# A nanobody meets a NIPSNAP domain protein

The starting design is a 118-residue nanobody that lies across strands and neighboring loops of its target, a NIPSNAP domain-containing protein from Pseudonocardiaceae. It uses all three binding loops (CDR1, CDR2 and CDR3) and part of its framework.

Target: MSAEHPIVARMRLLRRMGFHQDCIYDECFATVTVYFWRVWRGVRDAVLAYSADECSAYRVWAEDFDERNPFVVDADLRLWGRVGDFLDVTAELLSLAHPRAPGHFPSGQPPAR

Starting nanobody: QVQLVESGGGLVQAGGSLRLSCAASGSISNLHKMGWYRQAPGKQRDFLAVILGAGSANYADSVKGRFTISRDNAKNTAYLQMNSLKVEDTAVYYCAAELLSRRSPVYWGQGTQVTVSS

The two are predicted to dock like this:
């Protein structure tokens, strides 16, 4: 079996885990942001990959998400957020327990919702 | 409202070096992409380089190896180090920036002249 590039394997894993994949083109700087997102059990997970080395990701309640600007979510609304390389950021995102999972709470506190 | 102010342009002999600076101010909490363009008389603006918030950079083929973009996020300033300058590099150099937003406008500086003499 030939080895697959780890980034390609992770992109495929994200799609398998229910993420949609879009491309956001920036004609001024000739750059592409790969945008992965899903709504899963009331949360919105998002990854904005500006490059393999520079990504931002977050989790927010789906009802708090503002479609006008998916690039930035207010810190007060984020359940989780991280900036870093694509493999590390997406690995951490996929490892998060759901905030409504029995017996598991972000930051040691029960979800209010 | 983002304002960009370029500095560091001037007259330099071929083979010389210049360092351009672009200081950003205003509503810049989500400042993301900063980059450089240039425009010679009678030509379109040409992309030169872009740097992202965490330091990833891309260059136009025409300047790879001679130009280096960098940024200092504490000062909200981008730099373009230009080495081995050629007469063909003579142009007005523009800083450009975008916020981290789906629909950020492109903000432009007023430009700084670089003239390379032989």
């Amino acid at each position: 079996m030939s080895a697959e590039h780890p980034i390609v394997a992770r992109m495929r894993l994200l799609r398998r885990m229910g993420f949609h994949q879009d491309c956001i083109y920036d004609e001024c700087f000739a750059t592409v942001t790969v945008y992965f997102w899903r709504v899963w059990r009331g949360v919105r997970d998002a990854v904005l990959a500006y490059s393999a080395d520079e990504c931002s990701a977050y989790r927010v309640w789906a009802e708090d998400f503002d479609e006008r600007n998916p690039f930035v979510v207010d810190a007060d609304l984020r359940l989780w957020g991280r900036v870093g390389d694509f493999l590390d950021v997406t690995a951490e995102l996929l490892s998060l327990a759901h905030p409504r999972a029995p017996g598991h709470f972000p930051s040691g506190q029960p979800p209010a919702r | 409202q983002v304002q960009l102010v370029e500095s560091g342009g001037g007259l330099v002999q071929a083979g010389g070096s210049l360092r351009l600076s672009c200081a950003a101010s205003g509503s810049i909490s989500n400042l993301h992409k900063m980059g450089w363009y240039r425009q010679a008389p009678g030509k379109q603006r040409d992309f030169l380089a872009v740097i992202l918030g965490a330091g990833s950079a891309n260059y136009a083929d025409s300047v790879k190896g001679r130009f280096t973009i960098s940024r200092d996020n504490a000062k909200n300033t981008a730099y373009l180090q230009m080495n081995s300058l050629k007469v063909e590099d003579t142009a007005v150099y523009y800083c450009a920036a975008e916020l981290l937003s789906r629909r950020s406008p492109v903000y432009w500086g007023q430009g700084t002249q670089v003239t390379v003499s032989s």

Numbering runs sequentially along each chain and follows no antibody scheme. The binder's Phe47, Val50 and Ala96 gather around the target's Phe29, while binder Lys33 forms a salt bridge with target Asp26. Binder His32, Leu52 and Leu100 rest against target Tyr50, and the CDR2 backbone hydrogen-bonds to target Glu54.

Every structure and change in binding described here is computed, not measured.

## Around the target's Glu54 and Asp26

Q: What happens when the binder takes Asn30 to Arg in CDR1, with Leu52 to Lys and Gly53 to Tyr in CDR2?

A: It ranks far worse than the start, which remains the running best. The original residues touch the target's Val72, Tyr50 and Glu54. The variant cannot be placed reliably, so no single mutation can be blamed.

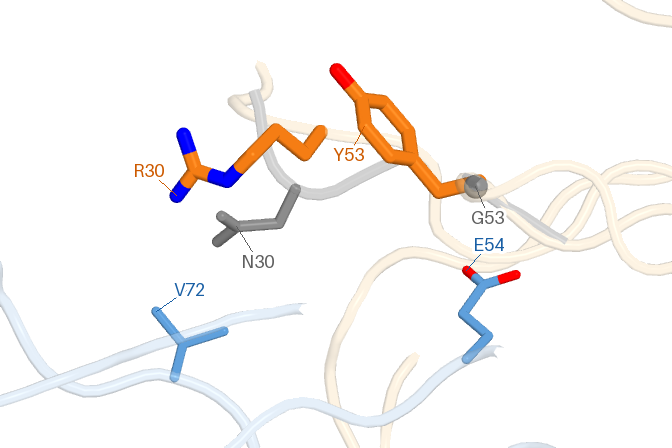
Asn30 to Arg and Gly53 to Tyr on the earlier pose near target Glu54 and Val72, with old side chains gray, new ones orange and target residues blue. In every panel, a dashed line is a polar contact in that particular model; some don't hold up in repeat predictions, and the text doesn't count them.

Q: What about Gly53 to Arg, with Glu98 to Arg and Arg103 to Tyr in CDR3?

A: This scores above the start and becomes the running best. Glu98 holds a negative charge near the target's Asp26, whereas Arg98 makes a salt bridge with it. Arg53 keeps the backbone bond to target Glu54, and Tyr103 adds contact with target Arg68. Turning repulsion into attraction probably helps, though this step does not isolate it.

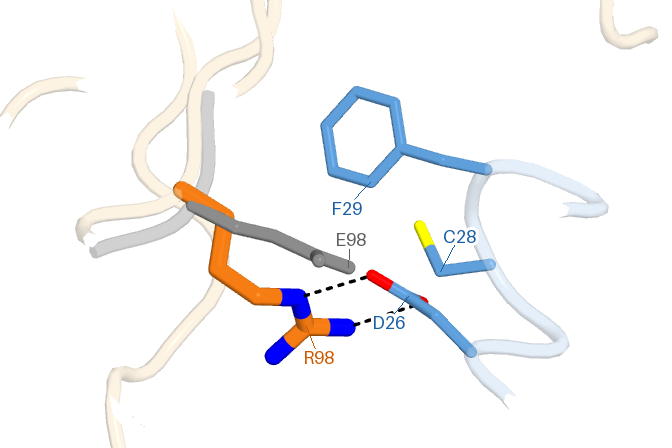
Glu98 to Arg beside target Asp26, Cys28 and Phe29.

Q: How do Ala54 to Asn, Arg98 to Tyr and Ser101 to Trp fare?

A: They are computed to be strongly unfavorable and are dropped. No dependable pose emerges. Tyrosine cannot reproduce the salt bridge to target Asp26, but extra bulk at either other position could also matter.

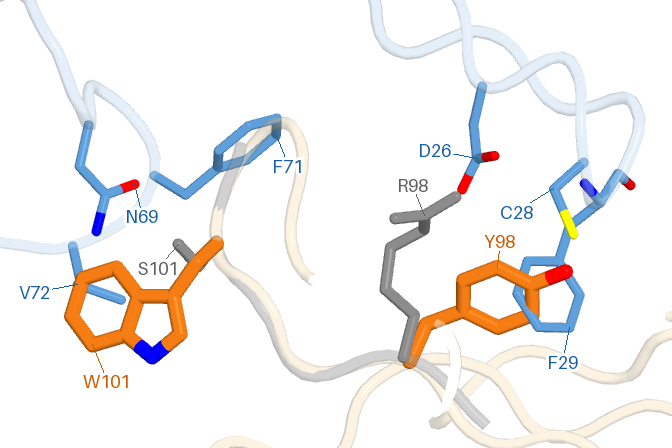
Ser101 to Trp and Arg98 to Tyr on the earlier pose, with target Asp26, Phe29, Asn69 and Phe71.

Q: What does Leu52 to Ile do alone?

A: The variant is predicted to bind far worse, so leucine stays. Leu52 lies against target Tyr50, while the isoleucine version finds no convincing placement. Both are equally large and hydrophobic, suggesting that exact shape matters here.

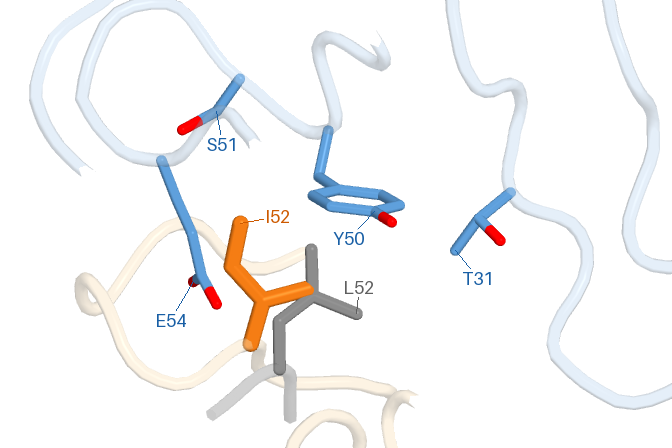
Leu52 to Ile near target Thr31, Tyr50, Ser51 and Glu54.

## The target's Asn69 loop and Tyr50

Q: How does Ser101 to Asp in CDR3 compare?

A: It ranks better and is carried forward. Serine only grazes the target's Asn69 and Phe71. Aspartate, a good hydrogen-bond acceptor, bonds to Asn69 and touches target Val72, while binder Tyr103 also reaches Asn69. These contacts may seat CDR3 more securely.

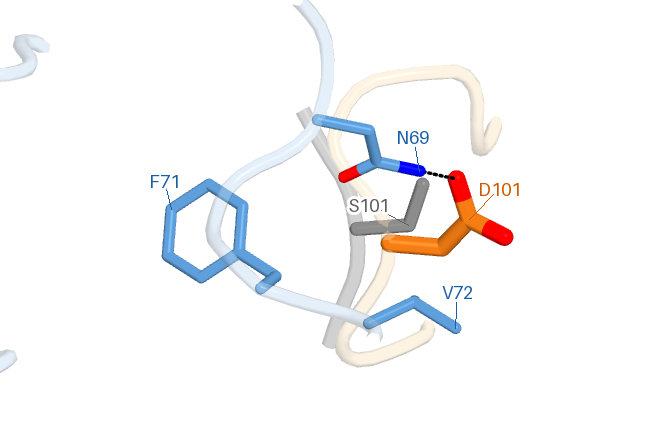
Ser101 to Asp with target Asn69, Phe71 and Val72.

Q: And Ser104 to Asn, further along CDR3?

A: This scores below the running best and is set aside. Neither side chain steadily touches the target, yet binder Asp101 loses target Val72, and binder Arg102 loses its packing and backbone bond with target Asn69. The effect seems indirect, perhaps through loop shape.

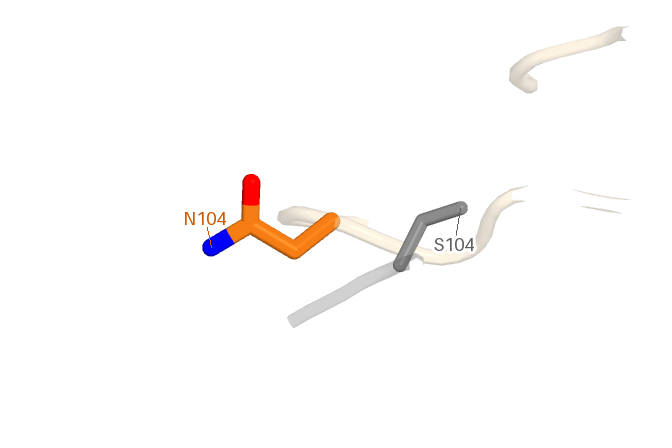
Ser104 to Asn, with no target residue close enough to draw.

Q: What comes of His32 to Gln in CDR1?

A: It ranks about the same, leaving the running best unchanged. Glutamine stays against target Tyr50 and adds a hydrogen bond to target Glu54. Lost bonds from binder Ser56 to target Ser51 and binder Arg102 to target Asn69 may offset that gain.

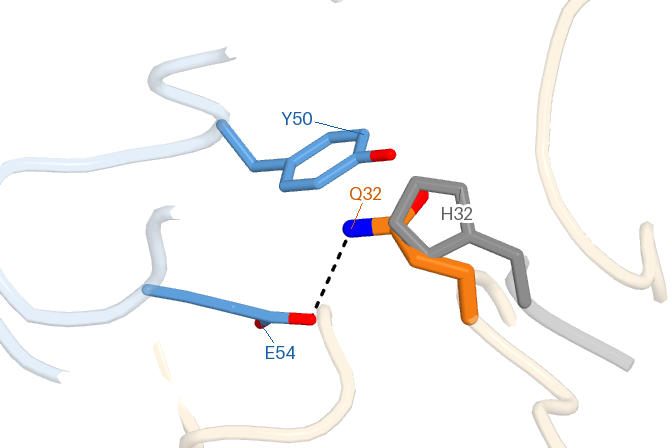
His32 to Gln beside target Tyr50 and Glu54.

Q: Where do Leu52 to Ser, Arg53 to Leu and Asp101 to Gly lead?

A: The result is far inferior by the score and is discarded. Its pose is too uncertain to read. Plausibly, serine offers target Tyr50 too little surface and glycine leaves no side chain for target Asn69, but the effects cannot be separated.

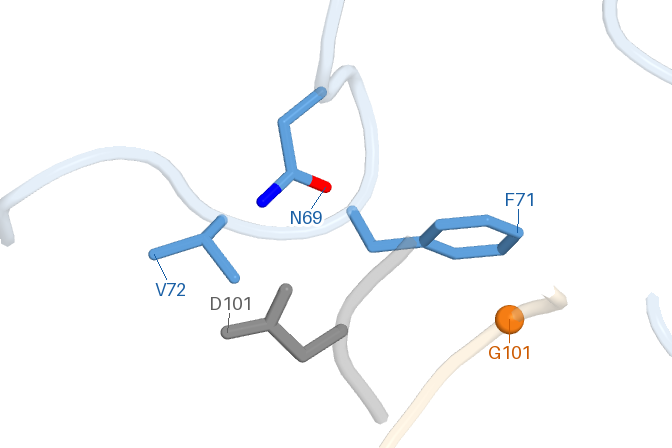
Asp101 to Gly on the earlier pose, near target Asn69, Phe71 and Val72.

## Across the target's Phe29 and Tyr50

Q: What follows from Gly55 to Arg in CDR2, with Ala97 to Pro and Arg102 to Lys in CDR3?

A: The trio ranks far worse and is not kept. The binder sits differently: Lys102 pairs with target Asp22, where Arg102 meets target Asn69 and Phe71. Position 97 moves from target Phe29 to Val72, and Arg55 finds no steady partner. Proline's constrained backbone may contribute to the rearrangement.

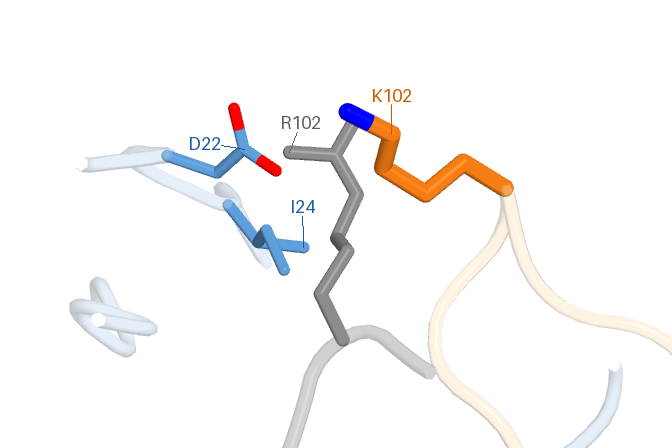
Arg102 to Lys near target Asp22 and Ile24, with the old binder laid onto the new pose.

Q: How about Val50 to His, Ala96 to Leu and Asp101 to Ser?

A: Together they are computed to be unfavorable, and the running best stands. His50 trades packing against target Phe29 for a bond to its backbone. Leu96 still touches Phe29, but binder Phe47 no longer does, possibly through crowding. Ser101 also undoes an earlier gain, giving up the bond to target Asn69.

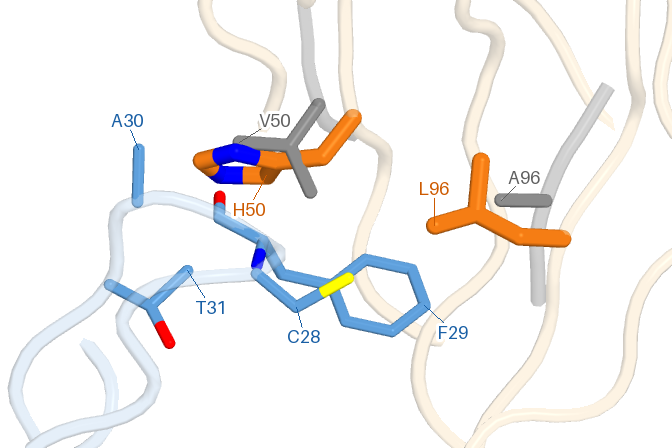
Val50 to His and Ala96 to Leu around target Cys28, Phe29, Ala30 and Thr31.

Q: What if His32 to Gln and Ser104 to Asn come with Leu99 to Val in CDR3?

A: This is predicted to bind better, and all three join the running best. Gln32 bonds to target Glu54, and Asn104 now bonds to target Asn69. Binder Asp101 switches to a backbone bond with Asn69 and leaves target Val72. Position 99 has no steady contact before or after. Since neither other mutation helps alone, valine may act indirectly, by itself or in combination.

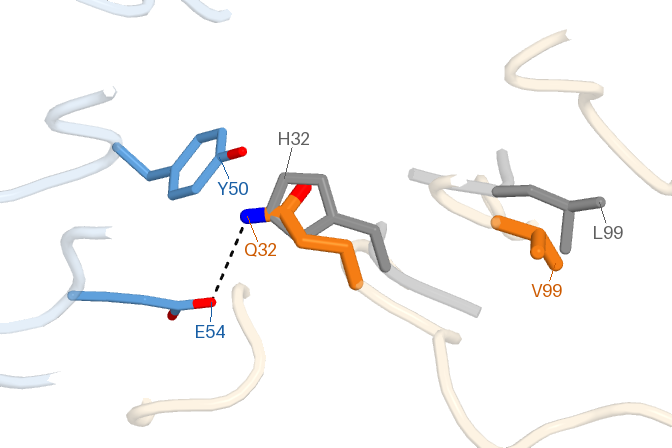
His32 to Gln and Leu99 to Val, with target Tyr50 and Glu54.

Q: What is the effect of Leu52 to Asp?

A: It scores far below the running best and is rejected. Aspartate loses the contact with target Tyr50, the pose shifts, and binder Arg53 and Ala54 lose their backbone bonds to target Glu54. This again suggests that leucine's fit helps position CDR2.

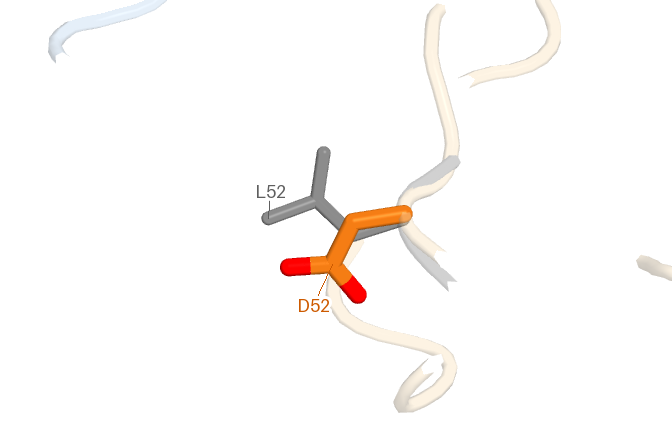
Leu52 to Asp, with the old binder laid onto the new pose and no target residue close enough to draw.

Q: How does the design respond to Ala54 to Gly, Arg98 to Ala and Leu100 to Ala?

A: It ranks far worse, so none is retained. Gly54 keeps its backbone bond to target Glu54 but loses the packing. Ala98 gives up the salt bridge to target Asp26, and Ala100 no longer reaches target Tyr50. Any of these losses could contribute.

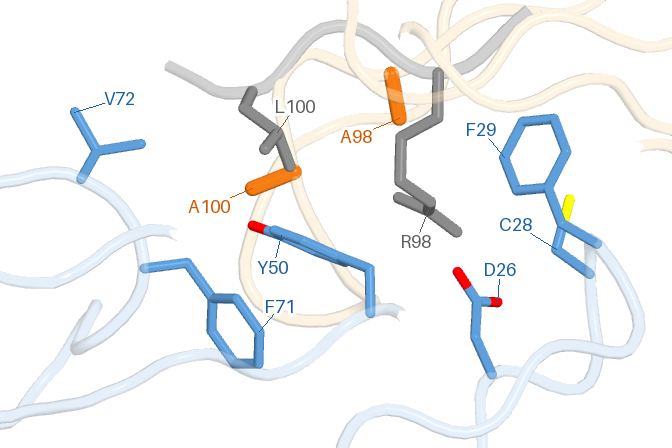
Leu100 to Ala and Arg98 to Ala near target Asp26, Phe29, Tyr50 and Phe71.

Q: And Val50 to Leu, Ala97 to Met and Arg102 to Asp?

A: This set is computed to be highly unfavorable and is left behind. There is no trustworthy pose. Removing Arg102's positive charge near target Arg68 looks helpful, but the target's acidic Asp66 and Asp74 are nearby too. The larger residues at 50 and 97 might also crowd target Phe29.

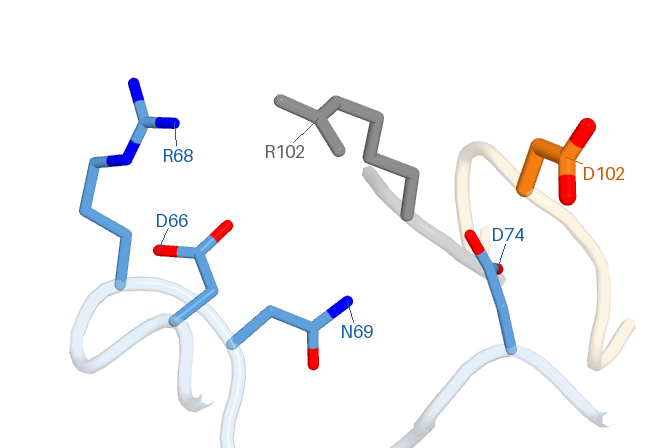
Arg102 to Asp on the earlier pose, with target Asp66, Arg68, Asn69 and Asp74.

Q: What does Leu100 to Tyr change?

A: Tyrosine is inferior by the score, and leucine remains. Both touch the target's Tyr50 and Phe71. With tyrosine, however, binder Asp101 and Arg102 lose their backbone bonds to target Asn69, and Asp101 approaches the like-charged target Asp26. The Ala100 variant shows the same changes, suggesting that leucine's size suits this loop.

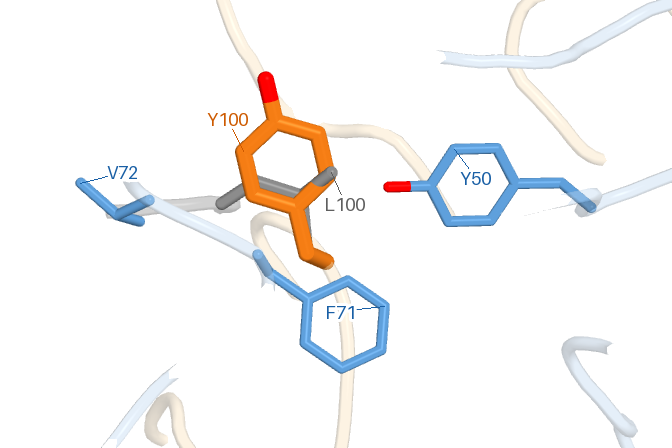
Leu100 to Tyr with target Tyr50, Phe71 and Val72.

## The binder's CDR1 and CDR2

Q: How does Ile28 to Thr in CDR1 fare?

A: It scores above the running best and takes its place. The side chain becomes smaller and more polar, but neither version steadily touches the target, so the contacts do not explain the gain.

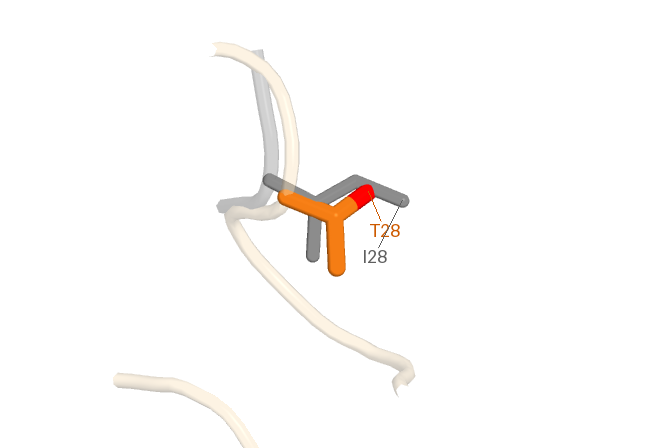
Ile28 to Thr, with no target residue near enough to show.

Q: What happens with Ala54 to Asn by itself?

A: It is predicted to bind far worse, and alanine stays. Ala54 nestles against target Glu54 and bonds to it through the backbone, whereas Asn54 makes no lasting contact. In the shifted pose, binder Leu52 leaves target Tyr50, and binder Arg53 swaps its backbone bond to Glu54 for a salt bridge. Asparagine may fit this turn poorly.

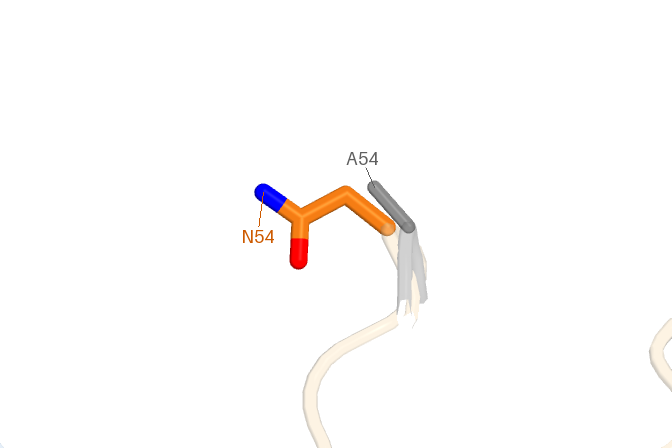
Ala54 to Asn, with the old binder laid onto the new pose and no target residue within drawing range.

## What this target wants from a binder

The overall best design ranks far better than the start and has a confidently predicted interface. It carries Ile28 to Thr, His32 to Gln, Gly53 to Arg, Glu98 to Arg, Leu99 to Val, Ser101 to Asp, Arg103 to Tyr and Ser104 to Asn.

Final nanobody: QVQLVESGGGLVQAGGSLRLSCAASGSTSNLQKMGWYRQAPGKQRDFLAVILRAGSANYADSVKGRFTISRDNAKNTAYLQMNSLKVEDTAVYYCAARVLDRYNPVYWGQGTQVTVSS

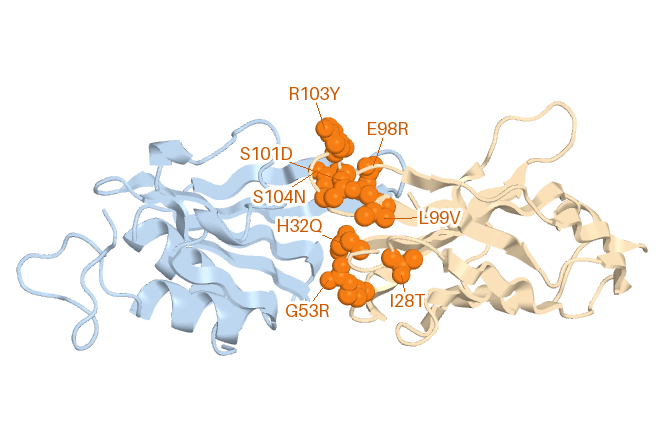
The final complex, with target pale blue, binder pale orange and side chains that differ from the start as orange spheres.

The predictions favor a hydrophobic cradle for target Phe29, built from binder Phe47, Val50, Ala96 and Val106, with positive Lys33 and Arg98 facing target Asp26. They favor leucine at binder positions 52 and 100 against target Tyr50, and a small alanine at 54, where the CDR2 backbone meets target Glu54. Target Asn69 is served by hydrogen bonds from binder Asn104 and the backbone of Asp101 and Arg102, an arrangement that appears sensitive to neighboring mutations.

The same predictions argue against replacing Leu52, even with isoleucine, or placing asparagine at 54 or tyrosine at 100. More tentatively, since those mutations come in groups, they discourage removing the positive charge at 98 or adding bulk around target Phe29.